# Successive side-chain changes in a minibinder against a DUF2158 domain-containing protein

## The starting design and how it sits

The target is a DUF2158 domain-containing protein from Hyphomicrobiales, and the chain studied here may be only one domain of it. The binder is a helical minibinder of 91 residues. Every structure and every binding outcome below is computed, by scoring modelled interfaces, and none is measured.

Target sequence: MTYRTGDHVKHIPSGEEWVVAWCDGDDLAWCGWPDGMARTSDCRLVKRASDDEHMRAVFEVSKSDGPRGAKVRRMYPEVAARAAKEGE

Starting binder sequence: GKTLKERQEEALEKWKKDKSLAKTSLNALKSIKKAKTKEQKETLIALFLIFFGPDLFEALLEIQVENGELSEEEKKEFSKYAKEFIKENNN

In silico complex, binder last:
Amino acid sequence: MTYRTGDHVKHIPSGEEWVVAWCDGDDLAWCGWPDGMARTSDCRLVKRASDDEHMRAVFEVSKSDGPRGAKVRRMYPEVAARAAKEGE
Amino acid sequence: GKTLKERQEEALEKWKKDKSLAKTSLNALKSIKKAKTKEQKETLIALFLIFFGPDLFEALLEIQVENGELSEEEKKEFSKYAKEFIKENNN
């Protein structure tokens, strides 16, 4: 199962439910503190983000400092460029 | 149209009936409370508003204060960030 920024997933081993920050193969990061990663294969889909929700979430995460923001900026460079320009 | 209070009550009623919505929104709120910087809180609040809406956000903050799980000062801070996001996004 391939997830994207904004999808809601359940992480089966912990029982936690997260909003996905990014998903790249079997690596998945969630929106929240502390920063962390999980195996994509350990998650199941709870609710797929609409295209609008996905793109709005990408925009907001791409503005954040830290490894999640950095990863999202690399995965979505066009959105990251727009966010940087609007921040001026 | 509906009053702010009516919209918040409707959001809360929907929230009470949907286990997945309740679990993910409460986890999101927990993350906001644990965030260590203003920037982290602002990002997490913006995401909350995108996925769960401002009416549910304010309703949950009120409940958290009533239950002693959030201070009035924290509620005012979080509400301020939410209003700033809405103003900036015309939502």

Helices 2 and 3 of the binder supply the modelled interface. On helix 2, binder Ser20 and Asn27 hydrogen-bond to the target's Glu17, Asn27 through the backbone of that residue. Binder Lys23 packs on the same glutamate but lies close to the like-charged target Lys10. Further along, binder Ser31 rests on target Gly32, while binder Lys34 and Lys36 lie against target Trp33.

Helix 3 carries the apolar part. Binder Leu44 and Leu47 pack on target Cys31, Ile50 packs on target Glu53 and Arg56, and Phe51 fills a site lined by target Gly6, His8, Val19, Glu53 and Ala57. Binder Phe52 covers target His8, and Ala46 meets target Glu60. At the start of this helix, binder Glu39 sits beside target Asp65, acid against acid.

In each round, one or more changes are made to the best design so far, called the parent.

## p.Gln40Arg

This round looks at p.Gln40Arg, near the start of helix 3. The predicted call is that it greatly reduces binding, so the starting design remains the parent. Gln40 makes only a glancing contact with target Trp33. With arginine, the model no longer gives a dependable arrangement of the two chains, so the new contacts cannot be read. The old contact is too slight to explain so large a loss.

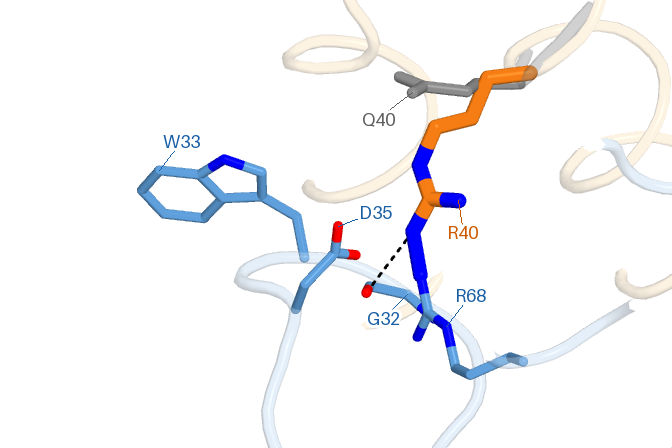
Close-up of p.Gln40Arg, with the old side chain in gray, the new one in orange and target residues Gly32, Trp33, Asp35 and Arg68 in blue. Each close-up shows one of several predicted models, with close polar atoms joined by dashes; the description keeps to bonds found in a majority of the models.

## p.Leu44Ile

The change here is p.Leu44Ile, in the middle of helix 3. As far as binding the target goes, it is predicted to be strongly detrimental, and the parent is unchanged. Leu44 packs on target Cys31 and Gly32; the isoleucine variant has no reliably modelled interface to compare. Both side chains are apolar and equal in size, differing only in shape, so the contacts leave the scale of the loss unexplained.

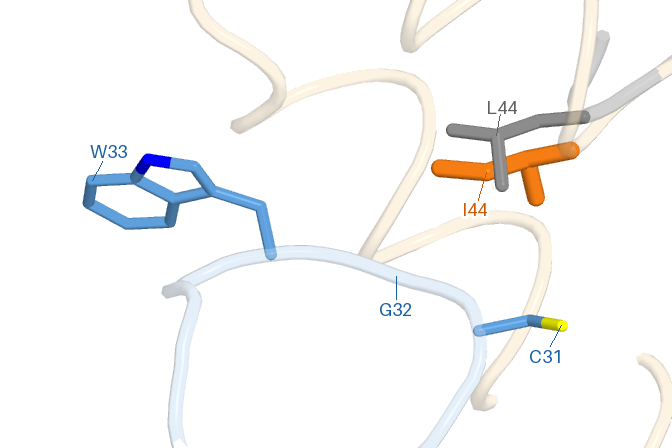
Close-up of p.Leu44Ile, with target residues Cys31, Gly32 and Trp33.

## p.Thr24Ile

Helix 2 is altered by p.Thr24Ile. With it in place, predicted binding to the target is stronger than for the parent, and the variant becomes the new parent. Thr24 only grazes target His8 and Glu17, whereas Ile24 packs on both and also on target Trp18 and Val19. Binder Ser31 gains packing on target Trp33 and a hydrogen bond to its backbone. The likely reason is that a larger, apolar side chain covers more of this partly apolar patch.

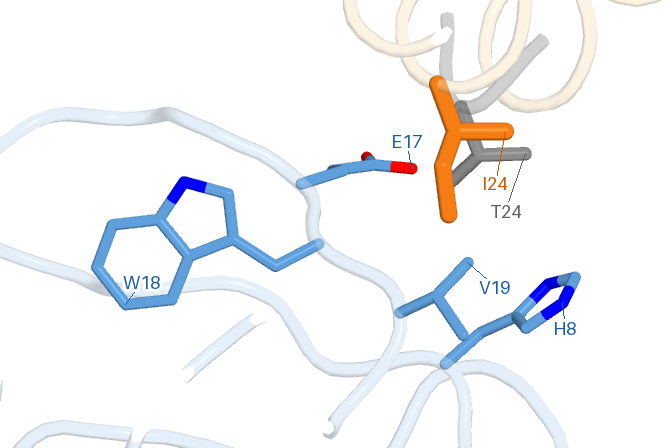
Close-up of p.Thr24Ile, with target residues His8, Glu17, Trp18 and Val19.

## p.Asn67Asp

The next change, p.Asn67Asp, lies on helix 4. The variant's predicted grip on the target is about as tight as before, so the parent stays. Neither asparagine nor aspartate has a lasting contact with the target. The packing of binder Ser31 on target Trp33 disappears from the model, without a visible cost. A residue this far from the interface probably has little direct influence on it.

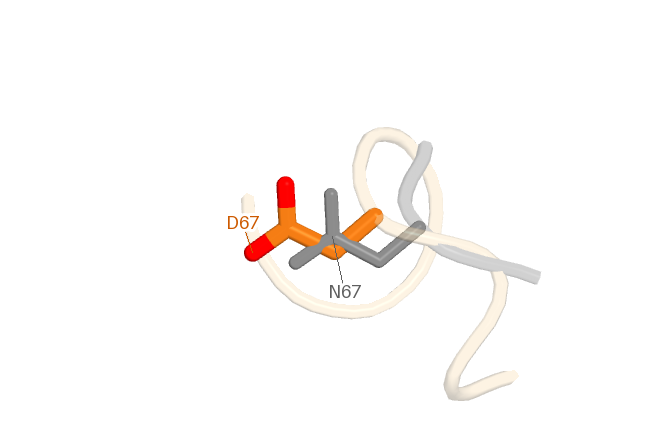
Close-up of p.Asn67Asp, where no target residue is close enough to be drawn.

## p.Ser31Glu, p.Glu39Leu and p.Phe52Ala

Three changes are made together: p.Ser31Glu on helix 2, and p.Glu39Leu and p.Phe52Ala at opposite ends of the helix 3 contact surface. Scoring against the target places the triple variant far below the parent, a large predicted loss, and it is not carried forward.

In the parent, binder Ser31 packs on target Gly32 and Trp33 and hydrogen-bonds to the tryptophan's backbone. Binder Glu39 packs on target Ser64 and hydrogen-bonds to the backbone of target Asp65, despite the like charge there. Binder Phe52 packs on target His8. None of the replacements can be placed with confidence. The removal of an aromatic side chain from His8 may contribute, but the round cannot separate the three effects.

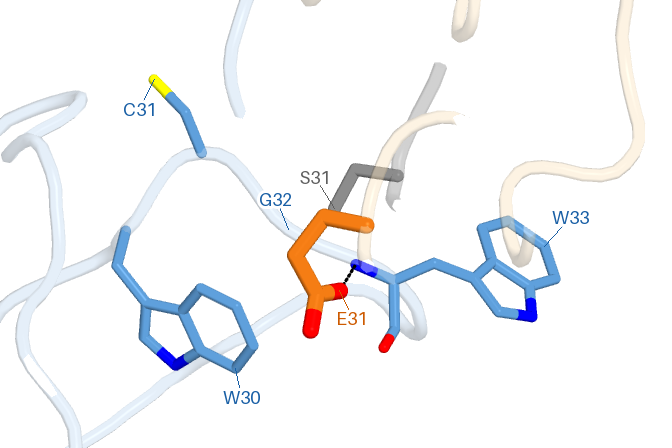
Close-up of p.Ser31Glu, with target residues Trp30, Cys31, Gly32 and Trp33.

## p.Phe85Trp

This round tests p.Phe85Trp on helix 5. Summed up in a word, its predicted effect is neutral, and the parent is retained. Phe85 packs on target Glu60; Trp85 keeps that packing and adds a hydrogen bond to the same glutamate. Since both side chains are large and aromatic, the shared packing may matter more here than the added bond.

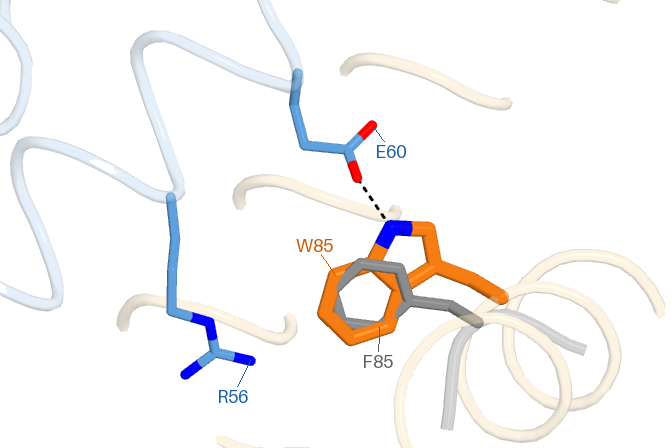
Close-up of p.Phe85Trp, with target residues Arg56 and Glu60.

## p.Glu39Arg

Attention returns to the start of helix 3 with p.Glu39Arg. The predicted call is that it enhances binding, and the variant becomes the new parent. Glu39 packs on target Ser64 and hydrogen-bonds to the backbone of Asp65, but its negative charge lies near that aspartate's own. Arg39 packs on both target residues and gives up the hydrogen bond. The gain plausibly comes from removing the repulsion between the two acids.

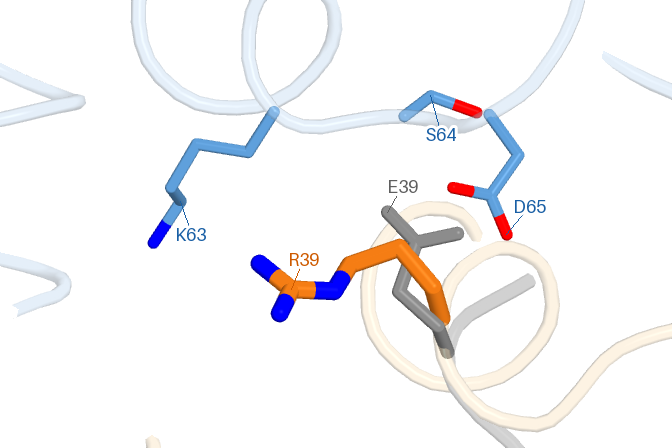
Close-up of p.Glu39Arg, with target residues Lys63, Ser64 and Asp65.

## p.Ala28Leu, p.Gln40Arg and p.Phe85Trp

Here p.Ala28Leu on helix 2 is combined with p.Gln40Arg on helix 3 and p.Phe85Trp on helix 5. As far as binding the target goes, the combination is predicted to be beneficial, and all three changes pass into the new parent.

Ala28 has no lasting target contact, and Leu28 just reaches target Cys31. Gln40 lightly touches target Ser64 and Asp65, while Arg40 forms salt bridges with target Asp35 and Asp65, though it also comes near the like-charged Arg68. Trp85 again adds a hydrogen bond to target Glu60, and binder Thr37 now packs on target Asp65. The new salt bridges are a plausible source of the gain, but credit cannot be divided among the three. The same p.Gln40Arg scores far worse alone in the starting design, so its effect appears to depend on its surroundings.

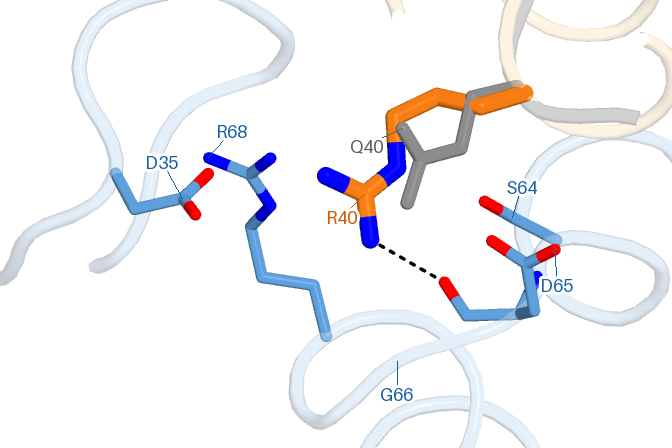
Close-up of p.Gln40Arg, with target residues Asp35, Ser64, Asp65, Gly66 and Arg68.

## p.Arg39Ser

Position 39 changes again, through p.Arg39Ser. With it in place, predicted binding is about the same as for the parent, which stays. Arg39 packs on target Lys63 and Ser64. Ser39 instead hydrogen-bonds to the backbones of target Lys63 and Asp65 and packs on the latter. Serine is smaller but polar and uncharged, so its hydrogen bonds may make up for the lost packing without restoring an acid beside Asp65.

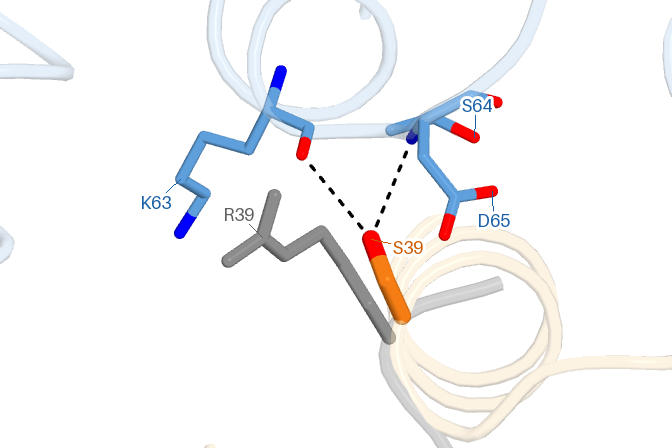
Close-up of p.Arg39Ser, with target residues Lys63, Ser64 and Asp65.

## p.Glu88Lys

On helix 5, p.Glu88Lys reverses a charge. The variant's predicted grip is neither tighter nor looser to any clear degree, and the parent is kept. Neither side chain has a lasting contact with the target, which probably explains why even a reversed charge has little effect.

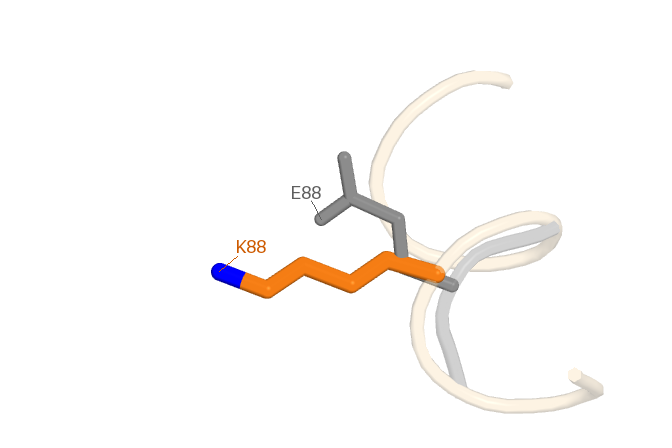
Close-up of p.Glu88Lys, where no target residue is close enough to be drawn.

## p.Asn91Gln

The C-terminal residue is altered by p.Asn91Gln. Scoring places the variant level with the parent, so no predicted gain is carried forward. Asn91 has no lasting target contact, and the slightly longer glutamine only brushes target Arg56. The salt bridge between binder Arg40 and target Asp35 is absent from this model. So slight a new contact would not be expected to add much.

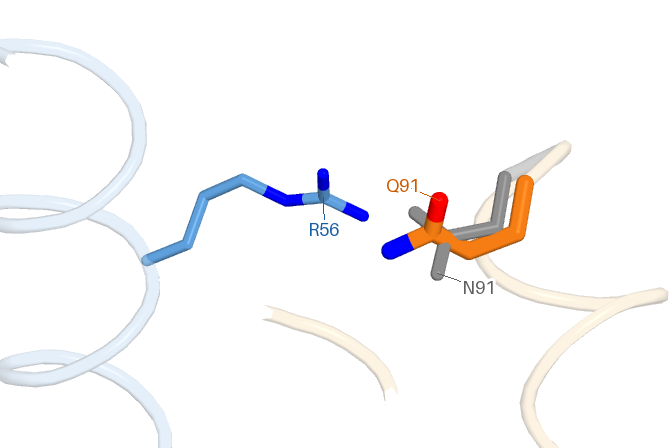
Close-up of p.Asn91Gln, with target residue Arg56.

## p.Phe51Leu

The change p.Phe51Leu falls in the apolar stretch of helix 3. In a word, it is predicted to be neutral, and Phe51 remains in the parent. The phenylalanine packs on target Gly6, His8, Val19, Glu53 and Ala57; leucine keeps Gly6, Val19 and Glu53. Elsewhere, binder Asn27 gains packing on target Gly32, while Ser31 loses its contacts with target Trp33 and Arg40 its salt bridge with target Asp35. Leucine is smaller but still apolar, which may be enough for this site.

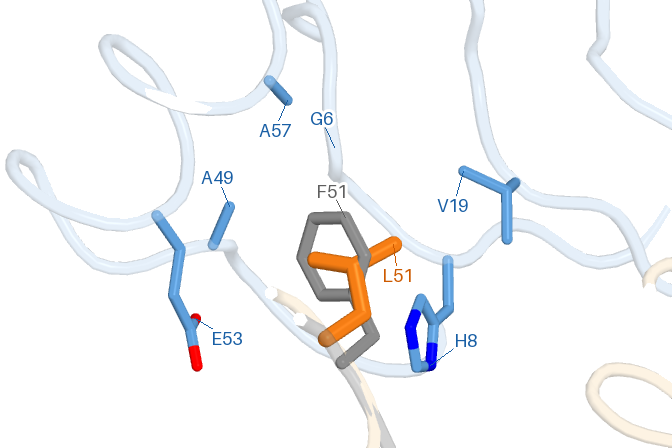
Close-up of p.Phe51Leu, with target residues Gly6, His8, Val19, Ala49, Glu53 and Ala57.

## p.Ser20His, p.Ile24Thr and p.Arg39Asp

This round joins p.Ser20His and p.Ile24Thr, both on helix 2, with p.Arg39Asp on helix 3. The predicted call is that the set reduces binding, and the parent stands.

His20 keeps the hydrogen bond to target Glu17 and adds packing on it and on target Val46. Thr24 still packs on target His8 and Glu17, and on Trp18. Asp39 hydrogen-bonds to the backbone of target Asp65 but brings a like charge close to it. Binder Lys23 gains a salt bridge with target Glu17, whereas Thr37 loses its contacts with target Asp65 and Arg40 its salt bridge there. An acid returned to the side of Asp65 is a likely part of the loss, though the three changes are not separated.

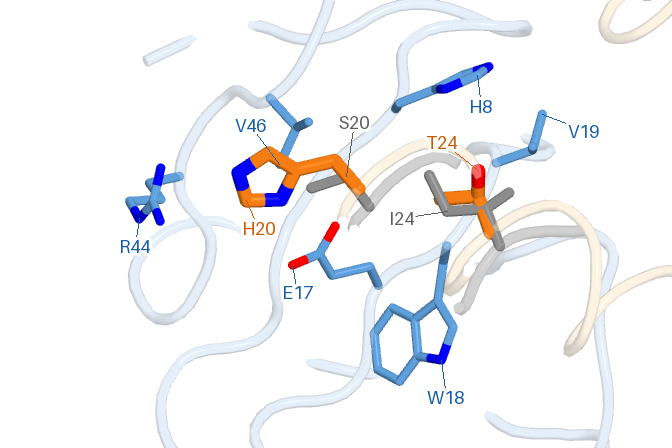
Close-up of p.Ile24Thr and p.Ser20His, with target residues His8, Glu17, Trp18, Val19, Arg44 and Val46.

## p.Phe52Met

At the far end of the helix 3 contact surface, the change is p.Phe52Met. As far as binding the target goes, it is predicted to be neutral, and the parent keeps Phe52. Phenylalanine packs on target His8, whereas methionine only skims it. Methionine is also large and apolar, so the site may not strictly need an aromatic ring.

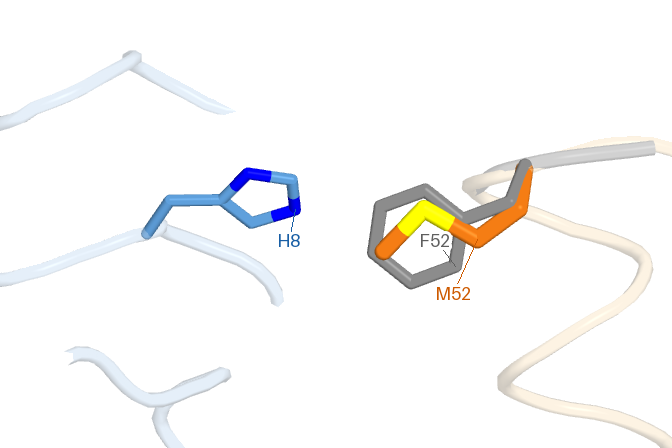
Close-up of p.Phe52Met, with target residue His8.

## p.Leu28Val, p.Thr37Lys and p.Phe52Asp

Three changes are combined: p.Leu28Val on helix 2, p.Thr37Lys in the loop before helix 3, and p.Phe52Asp on helix 3. With them in place, predicted binding is far weaker than for the parent, which is unchanged.

In the parent, Leu28 lightly meets target Cys31, Thr37 hydrogen-bonds to and packs on target Asp65, and Phe52 packs on target His8. The variant's interface is too uncertain to show what replaces these contacts. Exchanging a large apolar side chain for a small charged one at position 52 may be costly, but the round does not isolate it.

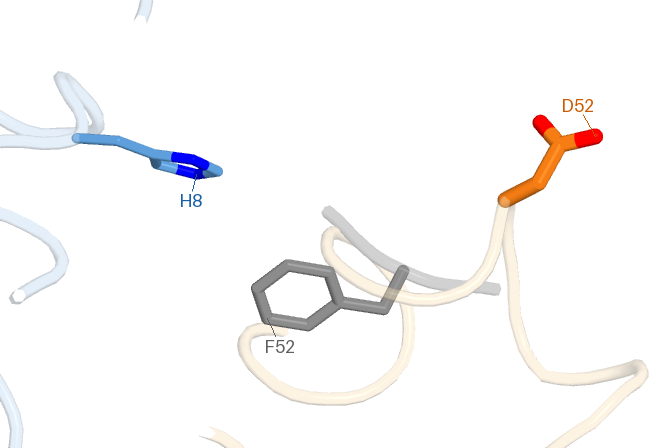
Close-up of p.Phe52Asp, laid onto the earlier design's pose, with target residue His8.

## p.Leu28Asp

Position 28 is now changed alone, by p.Leu28Asp. The variant's predicted grip on the target is much looser than before, and the parent keeps Leu28. The leucine's light contact with target Cys31 gives way to an equally light one between Asp28 and target Val19. Binder Arg39 gains a hydrogen bond to the backbone of target Lys63, but Ser20 loses its bond to Glu17, Lys30 its packing on Trp33, and Thr37 its bond to Asp65, all on the target. A negative charge probably suits the apolar surroundings of Cys31 and Val19 poorly.

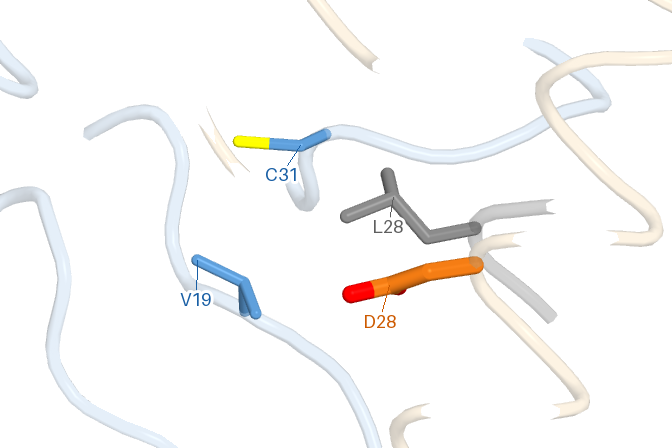
Close-up of p.Leu28Asp, with target residues Val19 and Cys31.

## p.Lys30His, p.Leu44Gly and p.Phe51Ala

This round unites p.Lys30His on helix 2 with p.Leu44Gly and p.Phe51Ala on helix 3. Scoring places the variant level with the parent, so by prediction nothing is gained and the parent is retained.

His30 keeps the packing on target Trp33. Gly44 loses the contact with target Cys31, and Ala51 retains only a faint touch on target His8. Binder Leu28 now packs on Cys31, while Ser31 loses its hydrogen bond to the backbone of Trp33 and Arg40 its salt bridge with Asp35. The firmer Leu28 packing may offset part of the loss, but the contacts do not fully explain why so much trimming costs so little.

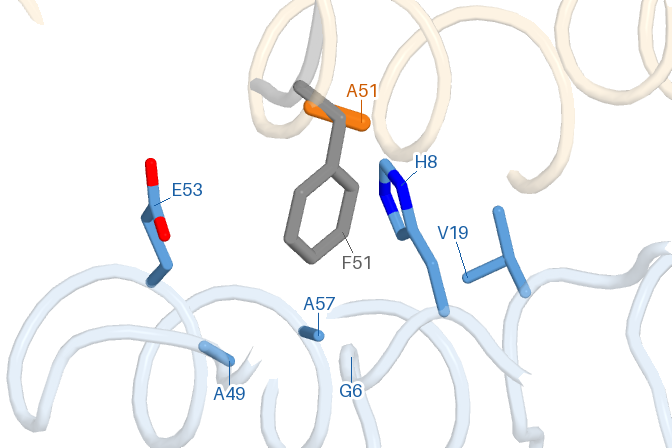
Close-up of p.Phe51Ala, with target residues Gly6, His8, Val19, Ala49, Glu53 and Ala57.

## The best design

The overall best is the parent that emerges from the combined round at positions 28, 40 and 85. It differs from the starting design by p.Thr24Ile, p.Ala28Leu, p.Glu39Arg, p.Gln40Arg and p.Phe85Trp, and it is predicted to bind far better.

Final binder sequence: GKTLKERQEEALEKWKKDKSLAKISLNLLKSIKKAKTKRRKETLIALFLIFFGPDLFEALLEIQVENGELSEEEKKEFSKYAKEWIKENNN

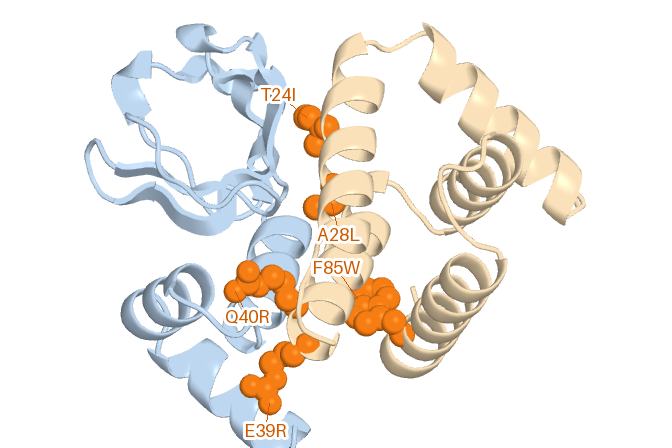
The whole final complex, with the target in pale blue, the binder in pale orange and the side chains that differ from the start as orange spheres.

## What this target wants from a binder

The predictions favor a helix 2 that sets an apolar side chain at position 24 against target His8 and Glu17. Isoleucine improves on threonine there when changed alone, and the combined round that restores threonine scores worse. Position 28 should avoid aspartate; leucine belongs to the best design, but its own contribution is never isolated. Around these positions, binder Ser20, Asn27 and Ser31 offer hydrogen bonds to target Glu17 and Trp33, and Lys30 and Lys34 pack on that tryptophan.

Near target Asp65, the predictions favor keeping acids away. At position 39, arginine improves on glutamate and serine does about as well as arginine, which points to the lost negative charge as the benefit. Arginine at position 40 can bridge target Asp35 and Asp65, but it is favored only in the later, combined setting.

On helix 3, position 52 accepts phenylalanine or methionine, so a large apolar side chain is the safer choice; alanine and aspartate appear only in combinations that score far worse. Position 51 tolerates leucine, and even alanine within a neutral combination, despite its many contacts. Position 44 remains unsettled: isoleucine alone is strongly disfavored in the starting design, yet glycine is tolerated later alongside other changes. At position 85, phenylalanine and tryptophan both pack on target Glu60 and score alike when exchanged alone. Positions 67, 88 and 91, at or beyond the edge of the interface, offer little to gain from the changes tried.